Fitting a nanobody to the helices of a STAS domain

The site on this STAS domain-containing protein is a largely helical surface where leucines, isoleucines and aromatic rings lie among polar and charged side chains. A binder has to cover the oily groups without crowding them, and without cutting their polar neighbors off from water or a hydrogen-bond partner. The binder here is a nanobody. All structures and binding outcomes below are computed, and none is measured in an experiment.

Target sequence: MLITTTIDDGAAVISPRGEIDFDALPGLLAAARELPQSVTQVTWDLRQALFMDIAGLHLLIQQRLACLDTDRTLTVTGLSQQPLRLIRLAQQLFPAGDWGDFLPGGLWATAA

Starting nanobody: QVQLQESGGGLVQPGGSLRLSCAASGFTFSDYAMSWVRQAPGEGREWVSSINHNRSVTWYADSVKGRFTIARDNVKNTLYLLMDSLKSDDTAVYYCAKLDFSYRGGSPLYWGQGTQVTVSS

Structure prediction before any mutation:
Amino acid sequence: MLITTTIDDGAAVISPRGEIDFDALPGLLAAARELPQSVTQVTWDLRQALFMDIAGLHLLIQQRLACLDTDRTLTVTGLSQQPLRLIRLAQQLFPAGDWGDFLPGGLWATAA
Amino acid sequence: QVQLQESGGGLVQPGGSLRLSCAASGFTFSDYAMSWVRQAPGEGREWVSSINHNRSVTWYADSVKGRFTIARDNVKNTLYLLMDSLKSDDTAVYYCAKLDFSYRGGSPLYWGQGTQVTVSS
């Protein structure tokens, strides 16, 4: 898993390349945790993360909580077909997760 | 303290069957979705299957769909994986996992110690 983080004027973009699985999860969470306090906008650019499993659901929920707790805006962009299918299934498996927020038209998503 | 104890692994021939069990304690088992995850030698962990708290929704990785069945017994606090038509690619340590995707999100992921499944040709 290669993780690229760019920061420009309080806006951070975290761009993972590879599969979002349980082995990748600690590095992904650390990349977000290590953002400077001055960051007010966090974007997860998932265009190069074409596969995720249930660890990706954990990442999304954890990032929602972390950004709400630190008054950061969260944007998730570049969700491909497999991650979108996973998120739609999560609405059925884990209904308390408010997964519609990550789908196209949702609160945390940009138009795909 | 959350405890997950997997069992039922072993050596089988291709085309064979196994039933894995996971005994859960230290939490209200019937409140949570549960999952099976596997790890082949030298590889990362791969999600296999999930089941919601009341068994009304099950979900499978494409690699096991039609061959594996996830089940749970909320009276005995036990998760199951019924594995049929086993292939050499199914050789892995199989872990039981507890997940919490509530509003608070980010709860710790809990794993058992795993049970070894070996499919020899």
């Amino acid at each position: 898993m290669l993780i690229t983080t760019t920061i420009d004027d309080g806006a951070a973009v975290i761009s993972p390349r590879g599969e979002i699985d349980f082995d990748a999860l600690p590095g992904l969470l650390a990349a977000a945790r290590e953002l400077p306090q001055s960051v007010t906008q966090v974007t997860w650019d998932l265009r190069q993360a074409l596969f995720m499993d249930i660890a990706g659901l954990h990442l999304l929920i954890q990032q929602r909580l972390a950004c709400l707790d630190t008054d950061r805006t969260l944007t998730v962009t570049g969700l491909s077909q497999q991650p979108l299918r996973l998120i739609r299934l999560a609405q059925q498996l884990f209904p308390a997760g408010d997964w519609g927020d990550f789908l196209p038209g949702g609160l945390w998503a940009t138009a795909a | 303290q959350v405890q997950l104890q997997e069992s039922g692994g072993g050596l089988v021939q291709p085309g064979g069957s196994l039933r894995l069990s996971c005994a859960a304690s230290g939490f209200t088992f019937s409140d949570y979705a549960m999952s099976w995850v596997r790890q082949a030698p030298g590889e990362g962990r791969e999600w296999v299957s999930s089941i919601n708290h009341n068994r009304s929704v099950t979900w499978y990785a494409d690699s096991v769909k039609g061959r594996f069945t996830i089940a749970r017994d909320n009276v005995k606090n036990t998760l199951y994986l019924l594995m049929d038509s086993l292939k050499s690619d199914d050789t892995a340590v199989y872990y039981c996992a507890k997940l919490d995707f509530s509003y608070r999100g980010g709860s710790p992921l809990y794993w058992g110690q795993g049970t070894q499944v070996t499919v020899s040709s």

Residues are numbered sequentially along each chain, without an antibody numbering scheme. The nanobody meets the target with its three variable loops, CDR1, CDR2 and CDR3, and with part of its framework. Each variant is made from, and compared with, the best design so far, called the template.

A33V in CDR1 together with F101H in CDR3 gives a large predicted loss. In the template, A33 lies against target F94, while F101 sits among target L57, H58, I61, F94 and W99. The variant cannot be placed reliably on the target. Valine may crowd a tight spot, or histidine may be too polar for an oily pocket, but the pair does not separate these possibilities.

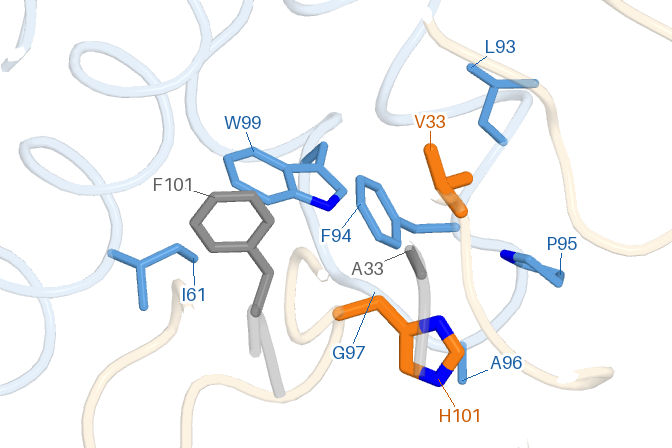
A33V and F101H near target I61, F94 and W99, with old side chains in gray, new ones in orange and target residues in blue. Throughout, dashed lines are the polar contacts of just the one model drawn; the text follows the consensus of the predictions, so the two can differ.

L109F, in CDR3, scores above the template and replaces it. The leucine touches target F22 and H58, and phenylalanine keeps both while also reaching target I54. A broad, flat ring probably covers this partly aromatic patch more fully.

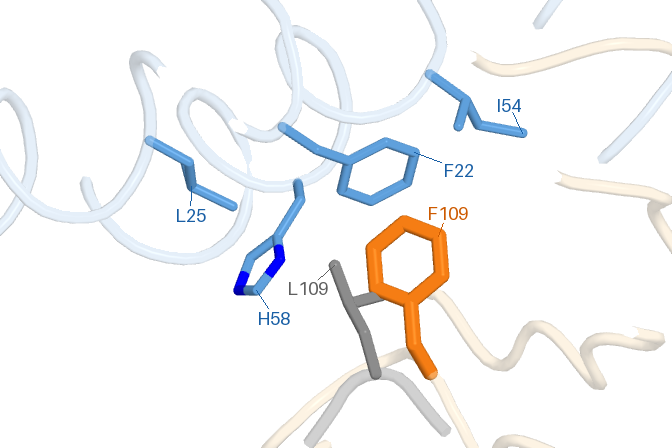
L109F beside target F22, L25, I54 and H58.

With V57L in CDR2, the nanobody is predicted to bind much more weakly. Valine rests on target Q92 and L93, whereas the leucine variant has no dependable bound structure. Leucine is longer and branches farther from the backbone, so shape is a likelier problem than oiliness.

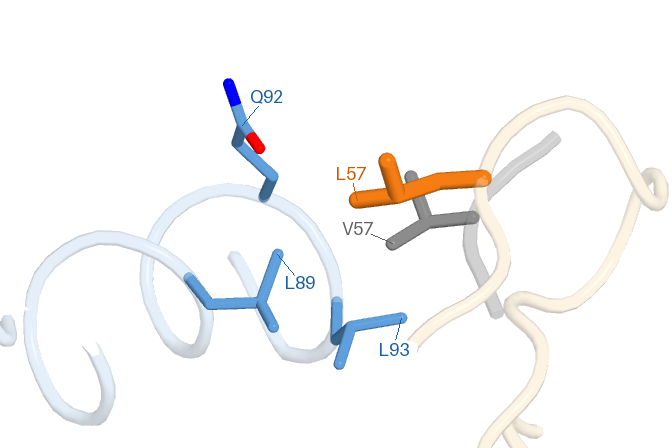
V57L beside target L89, Q92 and L93.

N52I, also in CDR2, scores far below the template. Asparagine lies against target L93, which might seem a natural partner for isoleucine, yet no convincing complex emerges. The loop may depend on asparagine's shape or its polar amide.

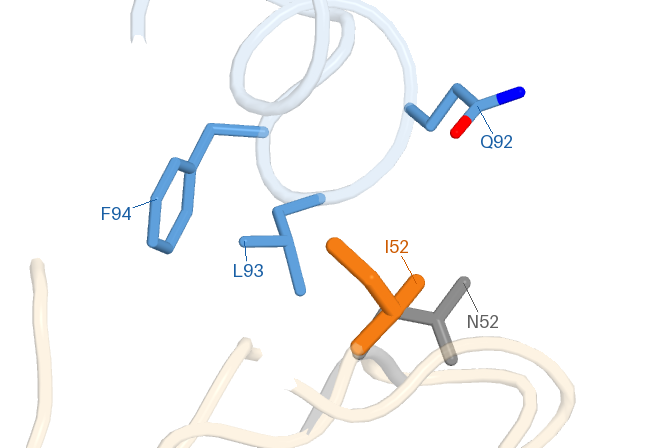
N52I near target Q92, L93 and F94, with the variant laid onto the template's pose.

Combining F101W and Y103K in CDR3 brings a large predicted loss. F101 occupies the hydrophobic pocket around target I61 and W99, while Y103 only grazes target L65. The variant's placement is uncertain. An oversized tryptophan is a plausible cause, although the new lysine could contribute.

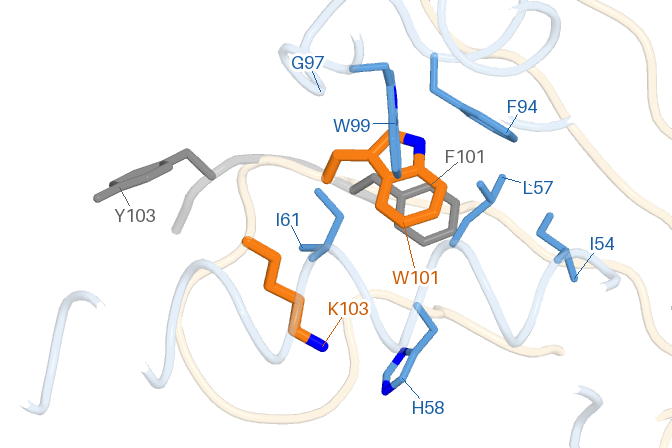
F101W and Y103K, with target L57, H58, I61, F94 and W99.

W59F in CDR2 is a predicted gain and is carried forward. Tryptophan in the current template contacts target L89, and so does phenylalanine. The smaller ring may fit more comfortably, but the contacts alone do not explain the difference.

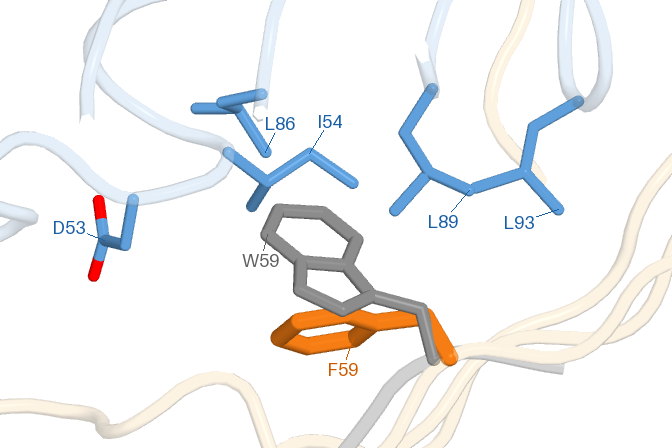
W59F near target I54, L86, L89 and L93.

A variant with F59Y in CDR2 and L99F in CDR3 is predicted to bind more tightly, and it becomes the template. Tyrosine stays on target L89, and F99 inherits the leucine's partners, target I54 and F94. Elsewhere, binder R104 settles against target L65, and binder F109 loses touch with target I54. A ring at position 99 may fill the hydrophobic space better, though either mutation could account for the gain.

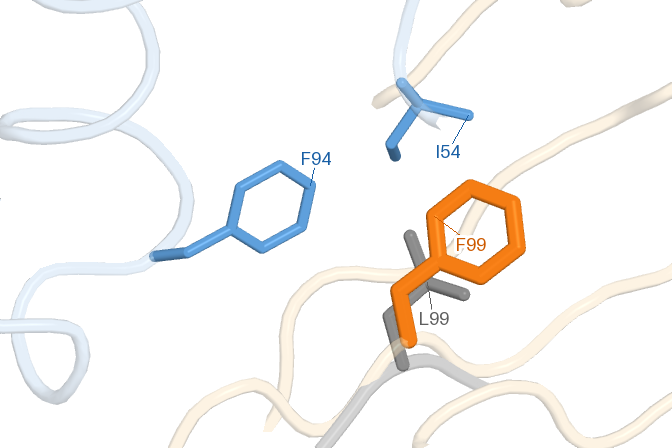
L99F with target I54 and F94.

Pairing A33I in CDR1 with N52T in CDR2 scores far below the template. The original residues touch neighboring target side chains, F94 and L93 respectively, and the variant yields no trustworthy arrangement. Both replacements branch right beside the backbone. As with A33V and N52I, there may be too little room for that shape.

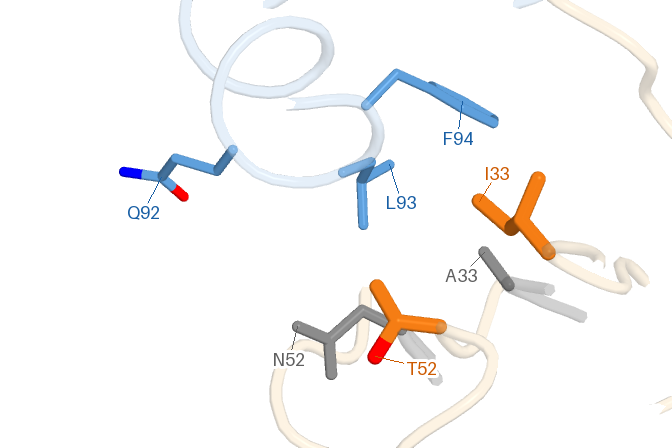
A33I and N52T near target Q92, L93 and F94.

R55G in CDR2 leaves predicted binding about the same, so the template keeps its arginine. Neither residue makes lasting contact with the target, which fits the indifference to losing a whole side chain. Binder R104 also slips off target L65, at no apparent cost.

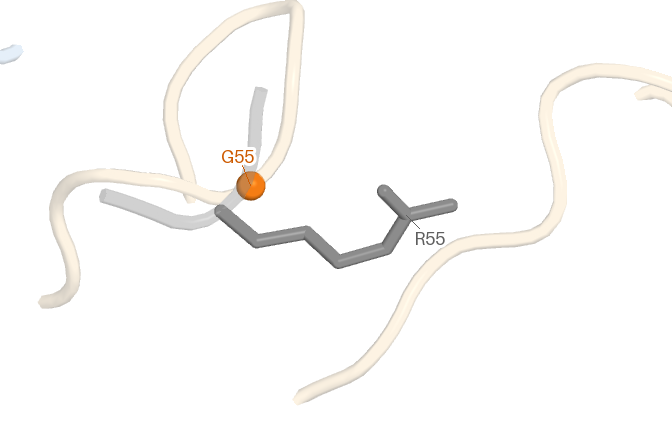
R55G, with no target residue close enough to be drawn.

V57T in CDR2 plus P108E in CDR3 scores above the template, and both mutations are kept. Threonine has nearly valine's shape and stays against target Q92 and L93. P108 leans on target H58, but the glutamate finds no steady partner.

Other CDR3 contacts shift as well. Binder S107 now hydrogen-bonds to target H58 and touches target I61, and binder Y103 meets target D98. Meanwhile F101 leaves target H58, and R104 leaves target L65. Removing a rigid proline may let the loop settle differently, but its effect cannot be separated from the threonine's.

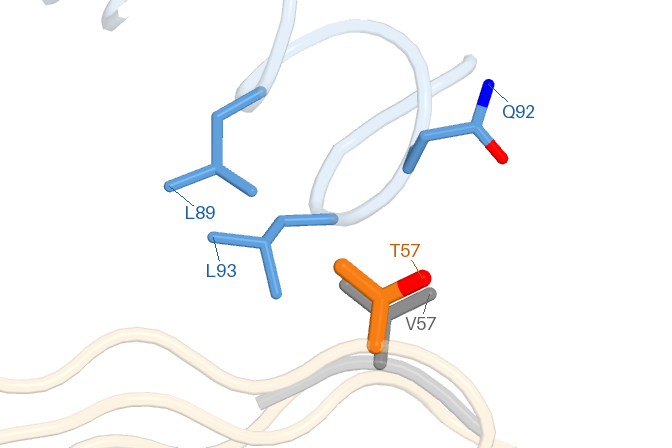
V57T beside target L89, Q92 and L93.

F101Y in CDR3 produces a predicted loss. Tyrosine retains target L57, I61, F94 and W99 but gives up target I54. A new hydrogen bond from the backbone of binder G44 to target D23 does not make up the difference. The added hydroxyl is probably costly to bury among these nonpolar groups.

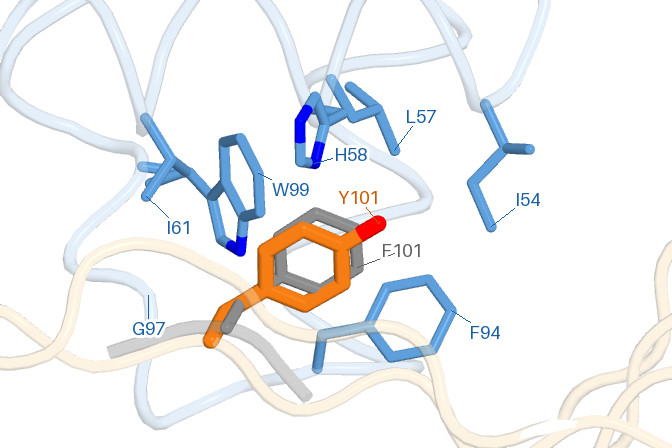
F101Y among target I54, L57, I61, F94 and W99.

F101L with Y103E scores about level with the template and is not adopted. Leucine touches only target I61 and A96. Glutamate gives up the tyrosine's contacts with target R64, L68 and D98, along with its backbone hydrogen bond to target A96. However, binder F99 now reaches target H58 and W99, and binder R104 forms a salt bridge with target D69. These additions may offset what is lost.

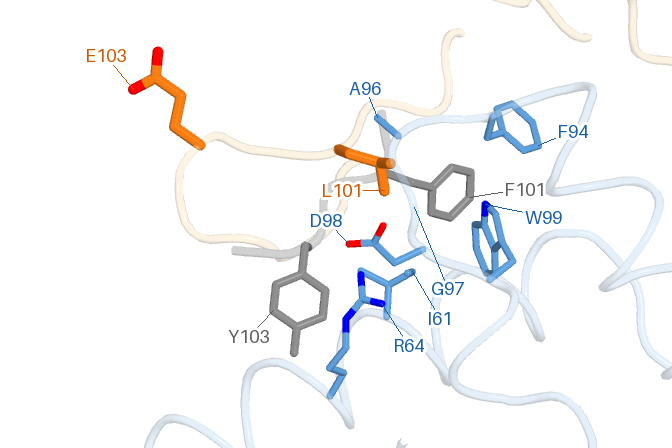
F101L and Y103E, with target I61, R64, A96, D98 and W99.

S107Q in CDR3 is predicted to bind far more weakly. Serine hydrogen-bonds to target H58 and Q62, engages Q62 through its backbone too, and nestles against target I61. With glutamine, no reliable complex is found. Its amide can also form hydrogen bonds, but the side chain is probably too long for such a close approach.

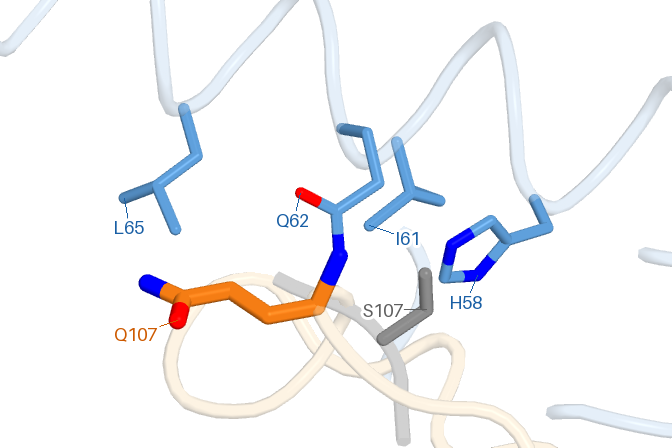
S107Q near target H58, I61, Q62 and L65.

The adjacent CDR3 mutations Y103D and R104I score below the template. Aspartate merely brushes target R64, losing the tyrosine's broad contact and its backbone bond to target A96. Isoleucine, like the arginine, hardly reaches target L65. Binder F101 regains target H58, but S107 loses its bonds to target Q62. The changes seem to loosen the loop beyond the mutated positions.

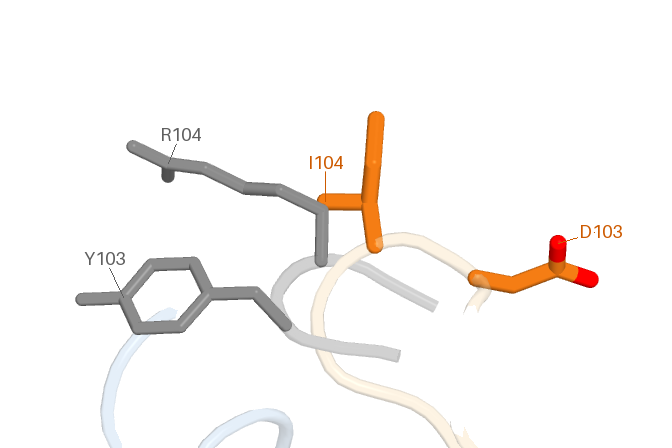
Y103D and R104I, with the old binder laid onto the new pose and no target residue near enough to be drawn.

In CDR2, R55G combined with T57I makes no appreciable predicted difference, and the template stands. Position 55 remains without a steady partner, while isoleucine takes over threonine's contacts with target Q92 and L93. Valine, threonine and isoleucine all branch at the first side-chain carbon. That may be why they are tolerated where leucine is not, although leucine was tried on an earlier template.

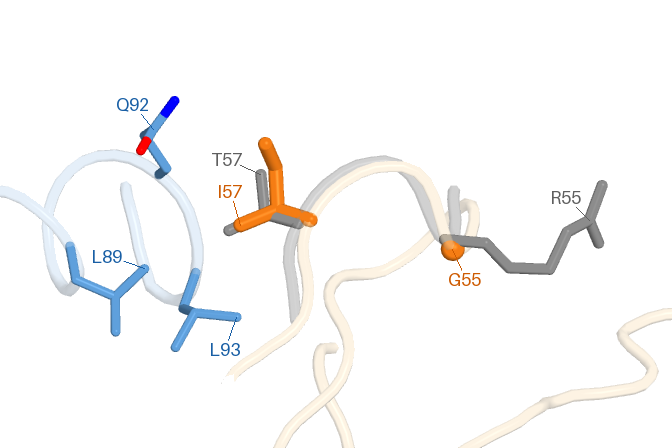
T57I and R55G, with target L89, Q92 and L93.

N52W in CDR2 causes a large predicted loss. Asparagine sits against target L93, and the tryptophan variant cannot be positioned with confidence. Bulk could be to blame, but isoleucine is much smaller and also fares badly, which suggests a more specific need for asparagine's shape or polarity.

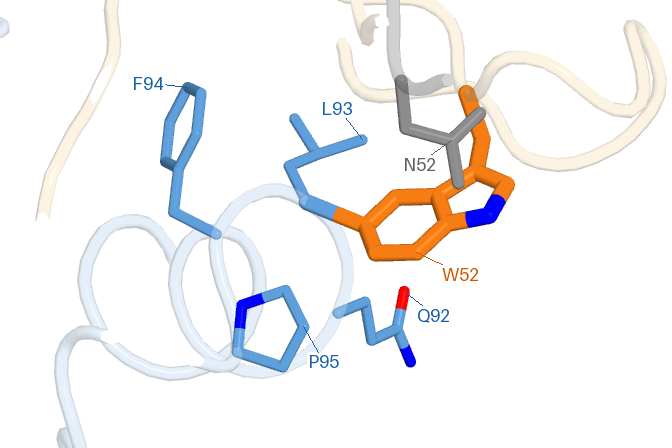
N52W near target Q92, L93, F94 and P95.

Y103R and G106E, both in CDR3, together score far below the template. Arginine preserves the backbone bond to target A96 and adds a salt bridge to target D98, but leaves target R64 and L68. Glycine skims target I61, Q62 and L65, whereas glutamate skims only I61. Binder F101 and S107 both lose their hold on target I61, and the backbone bond from S107 to target Q62 disappears. A side chain at 106 may push the loop off the helix. Whichever mutation is responsible, the salt bridge does not compensate.

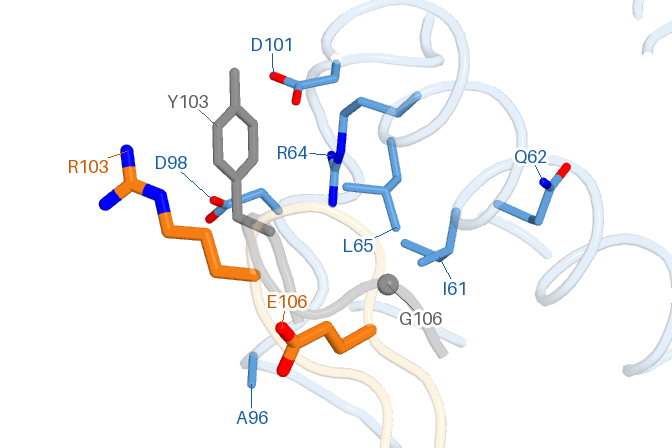
Y103R and G106E, with target I61, Q62, R64, L65, A96 and D98.

The best design overall is the template formed by V57T and P108E. Relative to the start, it carries V57T, W59Y, L99F, P108E and L109F. It scores far above the starting nanobody, and its interface is predicted with confidence.

Final nanobody: QVQLQESGGGLVQPGGSLRLSCAASGFTFSDYAMSWVRQAPGEGREWVSSINHNRSTTYYADSVKGRFTIARDNVKNTLYLLMDSLKSDDTAVYYCAKFDFSYRGGSEFYWGQGTQVTVSS

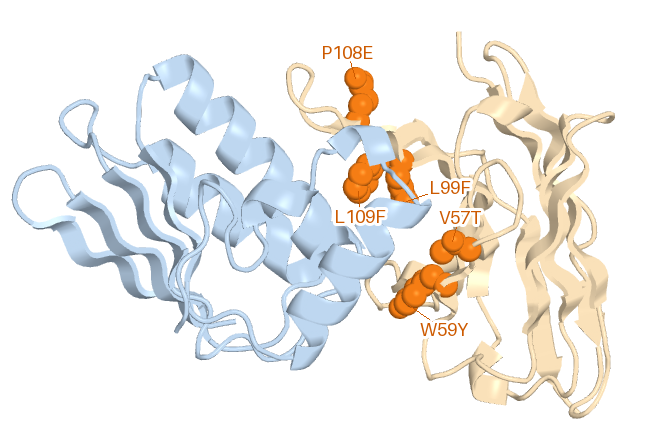
The whole final complex, with the target in pale blue, the binder in pale orange and side chains that differ from the start as orange spheres.

Against this target, the predictions favor an aromatic core in CDR3. Binder F99 covers target I54 and F94, F101 fills the pocket lined by target I54, L57, I61, F94 and W99, and F109 lies on target F22, I54 and H58. Phenylalanine is the safest choice at 101, with leucine breaking even in one pairing. Around this core, the favored design has a small serine at 107 bonding to target H58 and Q62, glycine at 106, tyrosine at 103, and a backbone bond from S102 to target R64. Glutamate at 108 is supported only in combination with T57.

Along target L89 to F94, the predictions prefer alanine at binder position 33, asparagine at 52, a side chain branched near the backbone at 57, and a single aromatic ring at 59. Framework residues complete the modelled interface, with R45 and W111 on target F22, and W47 on target D53, I54, L86 and L93. The changes to avoid are leucine at 57, a longer side chain at 107, replacement of N52, and probably extra bulk at 33 or a more polar or larger ring at 101.